How can a small protein grip a surface that is part helix and part loop, where nonpolar side chains lie among acids and bases? It must cover the oily patches while finding partners for any charges and backbone groups it buries. That is the problem posed by this site on a DUF4290 domain-containing protein from the Bacteroidota/Chlorobiota group.

The target sequence, possibly a single domain: MSYDRDILDRKVGRNAQLFAQAIARLDTARARFPYLRILVCLIEKAHPEWTRPEPRPRRVARLAEKMSGGALCPEEVAAVAQARDDERSPRSNGQKVKR

The starting nanobody: QVQLQESGGGLVQPGGSLRLSCAASGSISSNDTVGWYRQAPGKQREPVAISLDEDSTYYAEPVKGRFTISRDNAQNKVYLQMNSLKPEDTAVYYCWLWEYLTGRRSWGQGTQVTVSS

This is the structural model for those sequences.
């Protein structure tokens, strides 16, 4: 019962929320990056209705921030989401997270 | 609560350069995220350059290769070197800090950059 009240997004689920919180405790962007890619993928797959490339990275980032209880920086998550979009269409955006 | 104050804005010709500075009232940790946003008239505030930590940076596509963010954690300062300025860079530039783990945001009051011939 308490799990249902703590779930911020039922499509993504509680395990993804716990994952987001664990990622936030890694103390460098380099350490977080591979796990943020997984988290972004999970959120995008849970929200196939988020199809527009311009608002989708921001929507993903906002949800990841909320799921982490505010401990993930949404600008970092958005940059990771944008980098994944660039891999599909590399000519459209050159934004990168440096390591 | 950390307070941020920008300086270095002004009027510059296209092709010119400016260096923005941001002074923080408290410590900037190596794991804190710092950066610059800008807001042109009639537009939404948008990220320009972000230092995620000491080793990782991110630039918006329109400024890549022209702008460089740097941080001096010992002096609690953040800088934005802006080269090859264009009229479309005209905006109020805001310094910004996101505290690691707490998620607390701090914003400066902004500094005007105007690129005009």
């Amino acid at each position: 019962m308490s799990y249902d009240r703590d779930i911020l997004d039922r499509k993504v689920g509680r395990n993804a929320q716990l994952f987001a919180q664990a990622i936030a405790r890694l103390d460098t962007a380099r350490a977080r990056f591979p796990y943020l890619r997984i988290l972004v993928c999970l959120i995008e797959k849970a929200h196939p209705e988020w199809t527009r490339p311009e608002p989708r990275p921001r929507r993903v980032a906002r949800l990841a921030e909320k799921m982490s209880g505010g401990a993930l920086c949404p600008e970092e998550v958005a940059a990771v989401a944008q980098a994944r979009d660039d891999e599909r269409s590399p000519r459209s955006n050159g934004q990168k997270v440096k390591r | 609560q950390v307070q941020l104050q920008e300086s270095g804005g002004g009027l510059v010709q296209p092709g010119g350069s400016l260096r923005l500075s941001c002074a923080a009232s408290g410590s900037i940790s190596s794991n804190d995220t710092v950066g610059w946003y800008r807001q042109a008239p009639g537009k939404q505030r948008e990220p320009v350059a972000i230092s995620l930590d000491e080793d990782s940076t991110y630039y918006a596509e329109p400024v890549k290769g022209r702008f460089t963010i740097s941080r001096d954690n010992a002096q609690n300062k953040v800088y934005l070197q802006m080269n090859s300025l264009k009229p479309e860079d005209t905006a109020v530039y805001y310094c910004w800090l996101w505290e690691y783990l707490t998620g607390r945001r701090s914003w400066g009051q902004g500094t005007q950059v105007t690129v005009s011939s």

Structures and outcomes here are all computed, so every statement about binding is a prediction from a modelled interface, not a measurement. Numbering is sequential along each chain, without an antibody scheme. All mutations are in the nanobody, and each mutant is compared with the template, the best design so far.

What follows from Leu101→Phe, at a CDR3 position that only grazes target Ala24, Arg25 and Ala71? Computed binding goes down sharply, and the nanobody no longer has a reliable placement. Slight contact need not mean spare room: the rigid ring may crowd this edge or disturb the loop.

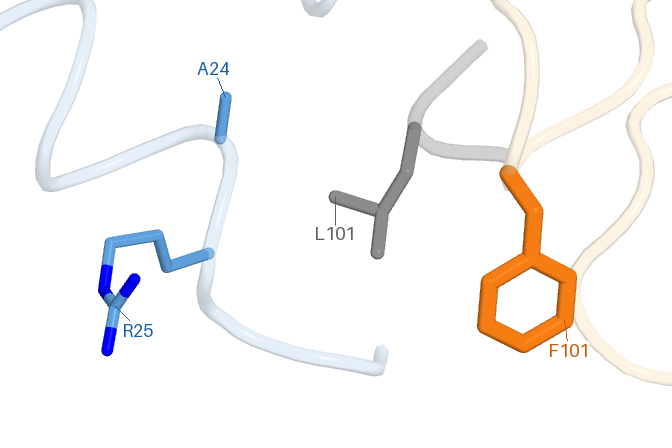
Leu101→Phe near target Ala24 and Arg25, with the old side chain gray, the new one orange and target residues blue. In every panel, a dashed line is a polar contact in that particular model; some don't hold up in repeat predictions, and the text doesn't count them.

How does CDR2 respond to Asp55→His + Ser56→Ile + Tyr58→Phe? Asp55 brushes target Arg99, Ser56 lies lightly against Ala29, Arg30 and Arg99, and Tyr58 rests on Ala79. Predicted affinity is far lower, with no dependable pose. Removing an acid and two hydroxyls beside target arginines may be unfavorable, but the three effects cannot be separated.

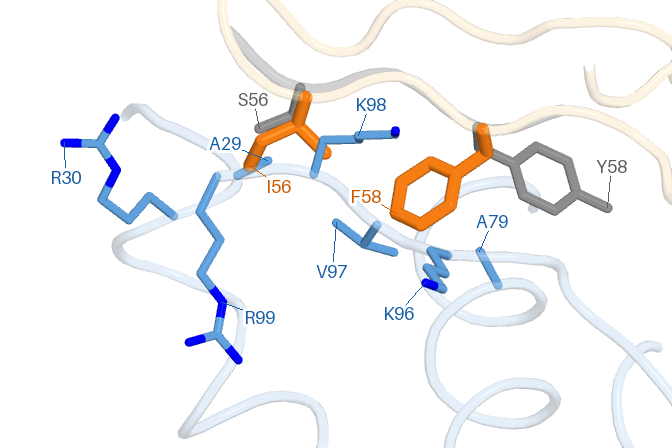
Tyr58→Phe and Ser56→Ile, laid onto the template's pose, near target Ala29, Arg30, Ala79 and Arg99.

What about Thr33→Lys + Trp98→Tyr + Leu101→Ser? Thr33 in CDR1 touches target Cys73, Trp98 in CDR3 covers Ala71, Leu72 and Cys73, and Leu101 skims Ala24, Arg25 and Ala71. The modelled interface deteriorates badly, leaving the placement uncertain. Plausibly this nonpolar stretch suffers from gaining a charged neighbor while losing hydrophobic cover.

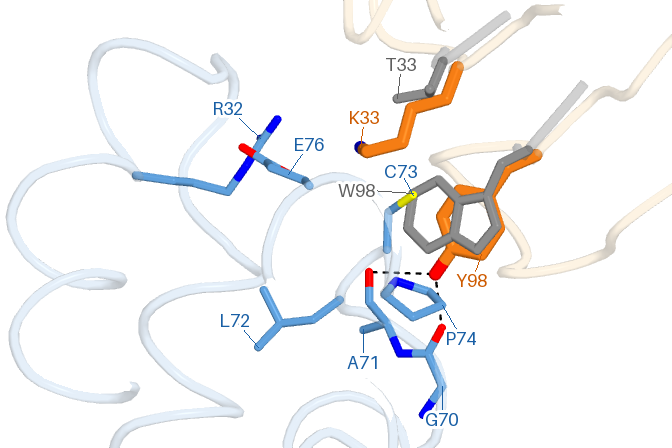
Trp98→Tyr and Thr33→Lys beside target Ala71, Leu72 and Cys73.

Where does Asp53→Lys + Thr57→Val + Leu101→Phe lead? In CDR2, Asp53 hydrogen-bonds to the backbone of target Ala29 and Thr57 barely reaches Val97, while Leu101 keeps its light contacts. Computed binding falls steeply, and no trustworthy pose emerges. Phe101 is damaging alone, so this says little about the other two mutations.

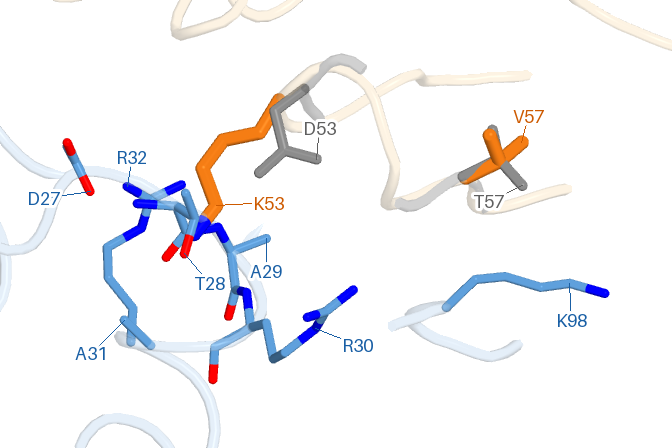
Asp53→Lys and Thr57→Val, laid onto the template's pose, near target Ala29, Arg30 and Lys98.

Consider Asn31→Lys + Ser56→Gly + Tyr58→Phe: what happens when CDR1's Asn31, against target Asp27, changes along with Ser56 near Ala29 and Tyr58 on Ala79? Predicted affinity is much lower, and the pose is unresolved. A lysine near an aspartate looks attractive, but any benefit may be outweighed by a looser CDR2 or the missing hydroxyl at 58.

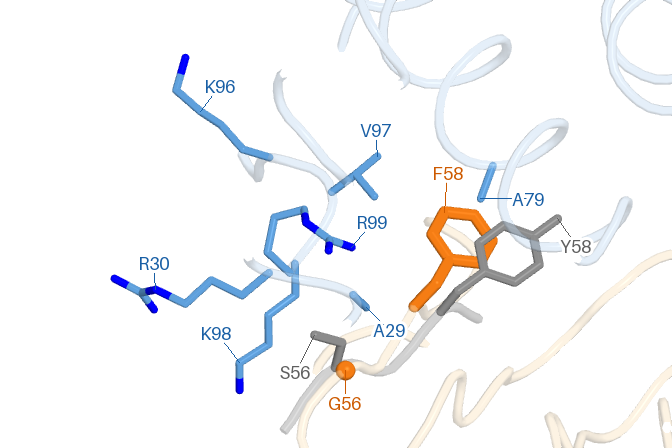
Tyr58→Phe and Ser56→Gly near target Ala29, Arg30, Ala79 and Arg99.

What is the effect of Leu52→Arg + Tyr59→Leu + Arg105→Trp? In CDR2, Leu52 lies against target Ala29 and Glu76 and Tyr59 has no lasting contact; in CDR3, Arg105 forms a salt bridge with Glu75. Computed binding goes down a long way, without a settled pose. Losing both the leucine's packing and the charge pair is a plausible cause.

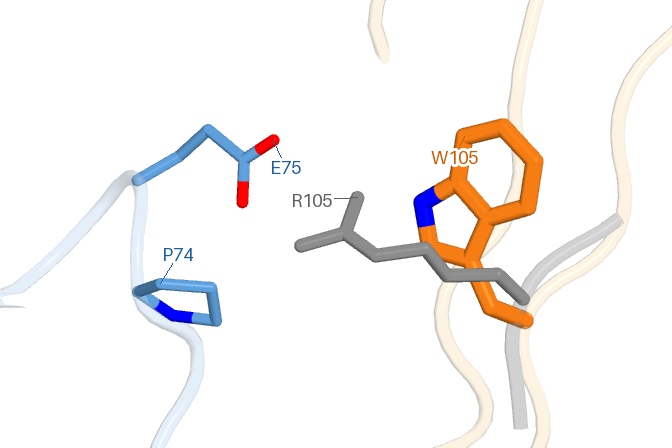
Arg105→Trp, laid onto the template's pose, beside target Pro74 and Glu75.

Does Thr102→Ser matter, removing one methyl group from a CDR3 residue that just grazes target Gly70? Predicted affinity is higher, and this mutant becomes the template. Ser102 grazes the same glycine, while the nanobody's Trp96 loses its contact with target Cys73. The contacts do not explain the gain.

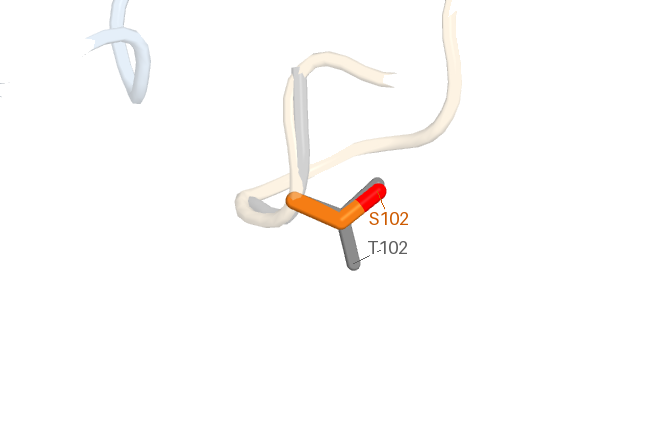
Thr102→Ser, with no target residue close enough to be drawn.

How does Thr33→Ile + Thr57→Ser + Tyr58→Gly fare? Thr33 touches target Cys73, Thr57 has no steady partner, and Tyr58 lies on Ala79. The modelled interface improves, and all three mutations are carried forward. Ile33 reaches both Cys73 and Glu76, while Ser57 and Gly58 make no persistent contact.

The pose also shifts. Trp96 regains target Cys73, Trp98 adds Pro74 and Tyr100 adds Arg32, while Leu52 loses Ala29 and Asp53 loses its bond to that residue. A larger nonpolar side chain at 33 and less bulk at 58 may let CDR3 seat better, though neither is tested alone.

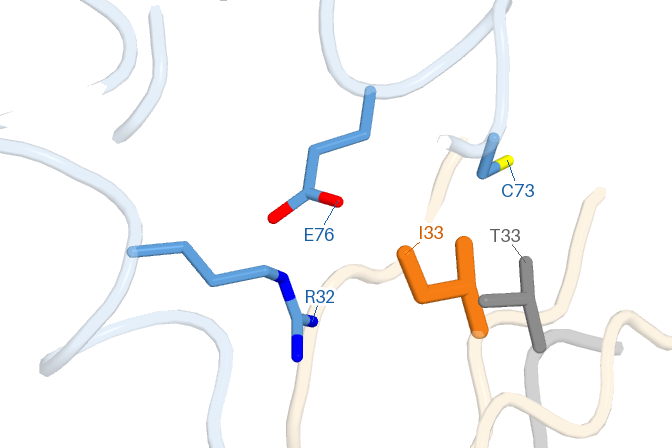
Thr33→Ile among target Arg32, Cys73 and Glu76.

What comes of Asp55→Tyr + Tyr59→Ser + Trp96→Tyr? The first two positions make no steady contact, and Trp96 in CDR3 spans target Cys73 and Glu75. Predicted affinity drops far below the template's. Tyr96 keeps Glu75 but misses Cys73, Leu52 regains Ala29, and residues 55 and 59 remain unengaged. The smaller ring may matter, yet the same Cys73 contact disappears in the favorable Thr102→Ser mutant, so its loss is not a sufficient explanation.

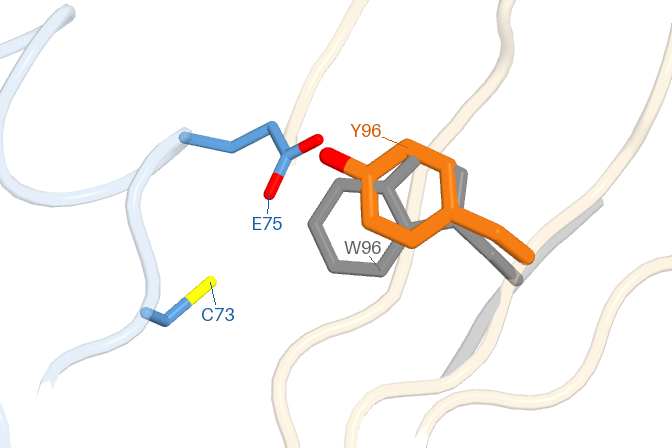
Trp96→Tyr beside target Cys73 and Glu75.

What would Asp53→Asn + Tyr59→Ser + Tyr100→Asp do? Asp53 now only brushes target Ala29, and Tyr59 is free. Tyr100 nestles against target Ala24, Arg32, Leu72 and Cys73, hydrogen-bonding to Glu76 and the Cys73 backbone. The modelled interface deteriorates severely, and no convincing pose remains. Aspartate is the likeliest cause, since it removes the ring and brings negative charge toward target Asp27 and Glu76.

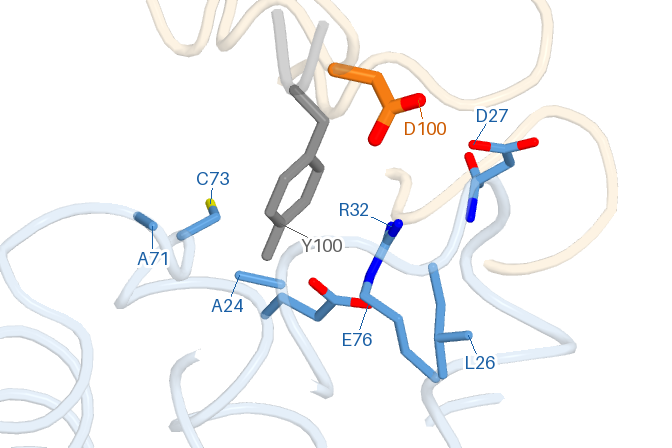
Tyr100→Asp, laid onto the template's pose, near target Ala24, Asp27, Arg32, Cys73 and Glu76.

How about Ser57→Gln + Trp98→Tyr + Arg105→Leu? Ser57 has no regular partner, Trp98 covers target Leu72, Cys73 and Pro74, and Arg105 pairs with Glu75. Computed binding goes down heavily, with the placement in doubt. Leucine offers a carboxylate no polar partner and tyrosine covers less surface than tryptophan; either could account for the loss.

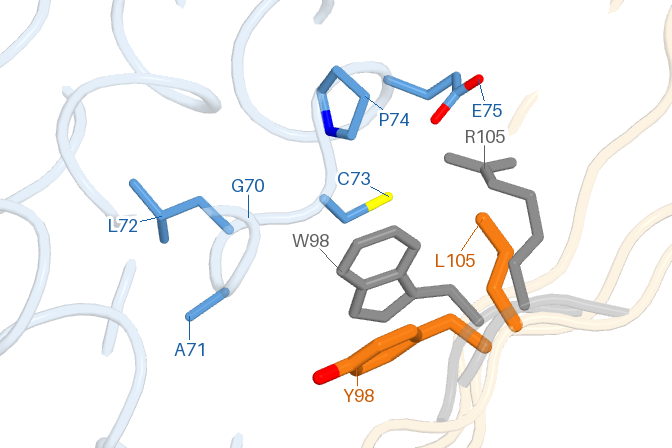
Trp98→Tyr and Arg105→Leu, laid onto the template's pose, along target Leu72, Cys73, Pro74 and Glu75.

What results from Ile33→Val + Asp55→Gly + Tyr100→Phe? Ile33 touches target Cys73 and Glu76, Asp55 is unengaged, and Tyr100 both packs and hydrogen-bonds around those same two residues. Predicted affinity is lower. Val33 retains only Cys73, Gly55 stays out of contact, and Phe100 lies on Leu26 and Asp27 without hydrogen bonds. The pose shifts, restoring the Ala29 contacts of Leu52 and Asp53 but taking Trp98 off Pro74. The lost hydroxyl and shorter side chain at 33 probably both contribute.

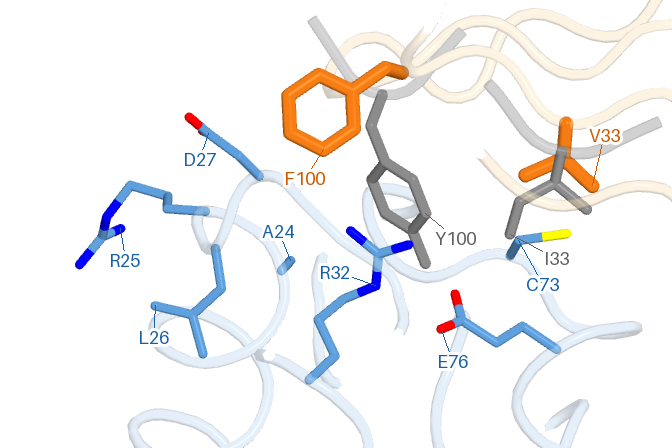
Tyr100→Phe and Ile33→Val near target Leu26, Asp27, Cys73 and Glu76.

What does Ile50→Met + Asp55→Tyr + Ser56→Tyr bring to CDR2, where Ile50 sits against target Glu75 and the other two lack steady contacts? The modelled interface deteriorates greatly. Met50 still touches Glu75, Tyr55 barely reaches Arg30, and Tyr56 finds no partner. The added bulk gains almost no contact, but the contacts leave the size of the decline unexplained.

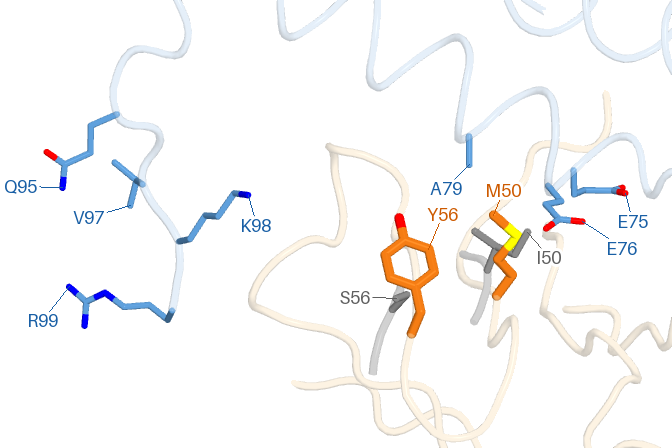
Ile50→Met and Ser56→Tyr near target Glu75, Glu76, Lys98 and Arg99.

What happens with Gly103→Arg, at a CDR3 position with no regular target contact? Computed binding is essentially unchanged, and the template stays. Arg103 hydrogen-bonds to the backbones of target Ala24 and Ala71 and leans on Ala71, while Trp98 loses Pro74. The new bonds may only repay that loss and the cost of immobilizing a long, charged side chain.

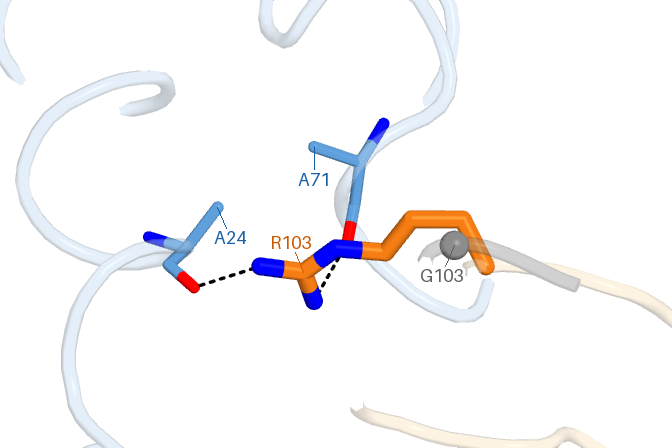
Gly103→Arg beside target Ala24 and Ala71.

And what of Ser102→Thr + Gly103→Arg + Arg105→Tyr? Neither Ser102 nor Gly103 has a steady contact, and Arg105 holds the salt bridge to target Glu75. Computed binding goes up, making this the template. Thr102 stays clear, Arg103 again bonds to the Ala24 and Ala71 backbones, and Tyr105 packs against Pro74 and Glu75 while hydrogen-bonding to the latter.

Elsewhere Trp98 loses target Pro74, Tyr100 loses Arg32, and framework Glu61 comes near the like-charged target Asp86. Since Arg103 alone is neutral, Tyr105 is the likeliest contributor, supplying both a ring and a donor, though it is never isolated.

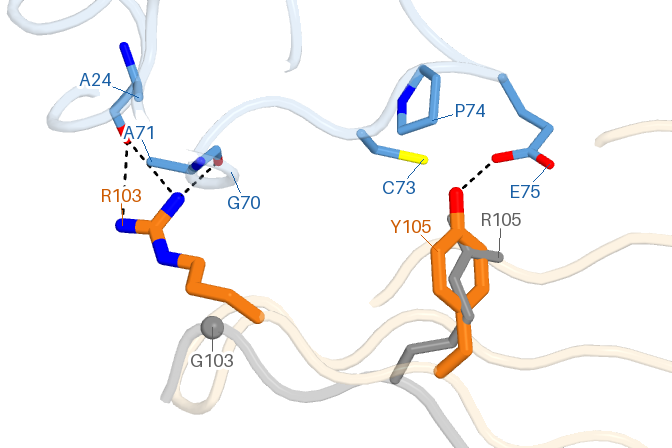
Arg105→Tyr and Gly103→Arg near target Ala24, Ala71, Pro74 and Glu75.

How does this template take Ile33→Ser + Ile50→Val + Tyr59→Arg? Ile33 contacts target Cys73 and Glu76, Ile50 contacts Glu75, and Tyr59 now rests on Gln95. Predicted affinity is far lower, and no pose can be trusted. Shrinking both isoleucines may hollow out the packing, while Arg59 adds positive charge near the target's basic tail.

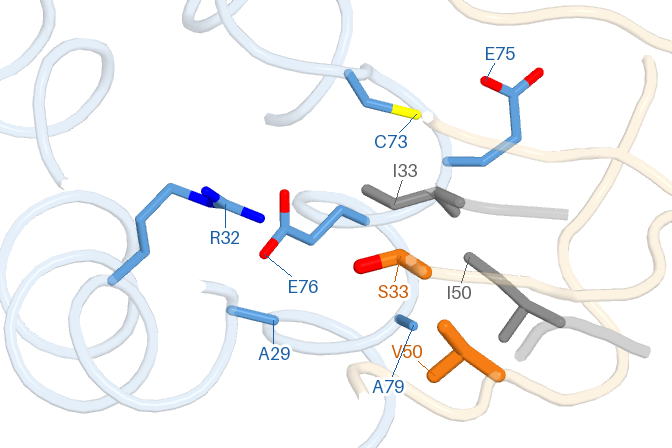
Ile33→Ser and Ile50→Val near target Cys73, Glu75 and Glu76.

What follows Ile50→Met + Trp98→Tyr + Tyr105→Met? Ile50 touches target Glu75, Trp98 covers Ala71 through Cys73, and Tyr105 lies on Pro74 and bonds to Glu75. The modelled interface deteriorates drastically, with no clear pose. Methionine cannot replace the hydroxyl, and Tyr98 once more accompanies a large loss, though always alongside other mutations.

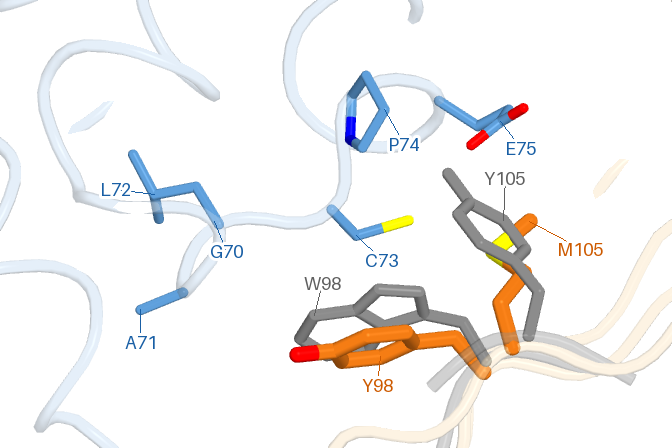
Trp98→Tyr and Tyr105→Met, laid onto the template's pose, along target Ala71, Cys73, Pro74 and Glu75.

The best design overall carries Thr33→Ile + Thr57→Ser + Tyr58→Gly + Gly103→Arg + Arg105→Tyr, with Thr102 restored. Its predicted affinity is far higher than at the start, and its interface is modelled with confidence.

Its sequence: QVQLQESGGGLVQPGGSLRLSCAASGSISSNDIVGWYRQAPGKQREPVAISLDEDSSGYAEPVKGRFTISRDNAQNKVYLQMNSLKPEDTAVYYCWLWEYLTRRYSWGQGTQVTVSS

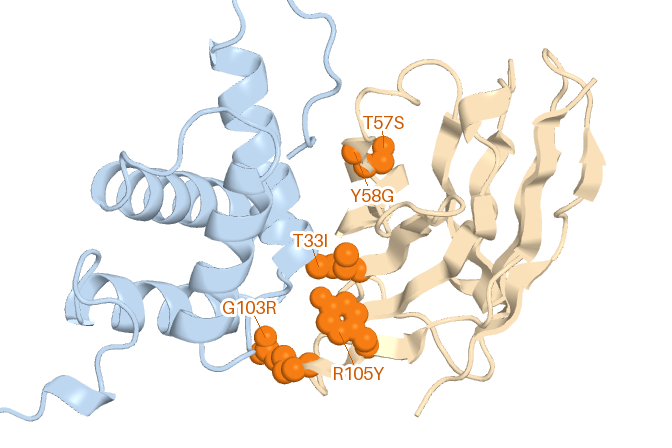
The whole final complex, with the target pale blue, the nanobody pale orange and the side chains that differ from the start as orange spheres.

The predictions favor broad cover over the target's Ala71 to Glu76 stretch: tryptophans at nanobody positions 96 and 98, isoleucines at 33 and 50, and leucine at 52. Target Glu75 is best served by packing combined with hydrogen-bond donors, here framework Tyr37 and Tyr105. The target segment from Ala24 to Asp27 suits Tyr100, whose ring packs while the residue bonds to backbone, with Asn31 and Arg103 alongside. At the rim, Ser56 bonds to the backbone of target Lys98, and framework Lys64 forms a salt bridge with Asp86.

The models disfavor phenylalanine at 101. Less certainly, because these mutations come in groups, they disfavor smaller rings at 96 and 98, a short or charged residue at 33, loss of the tyrosine at 100, leucine or methionine at 105, and added bulk at 55 and 56.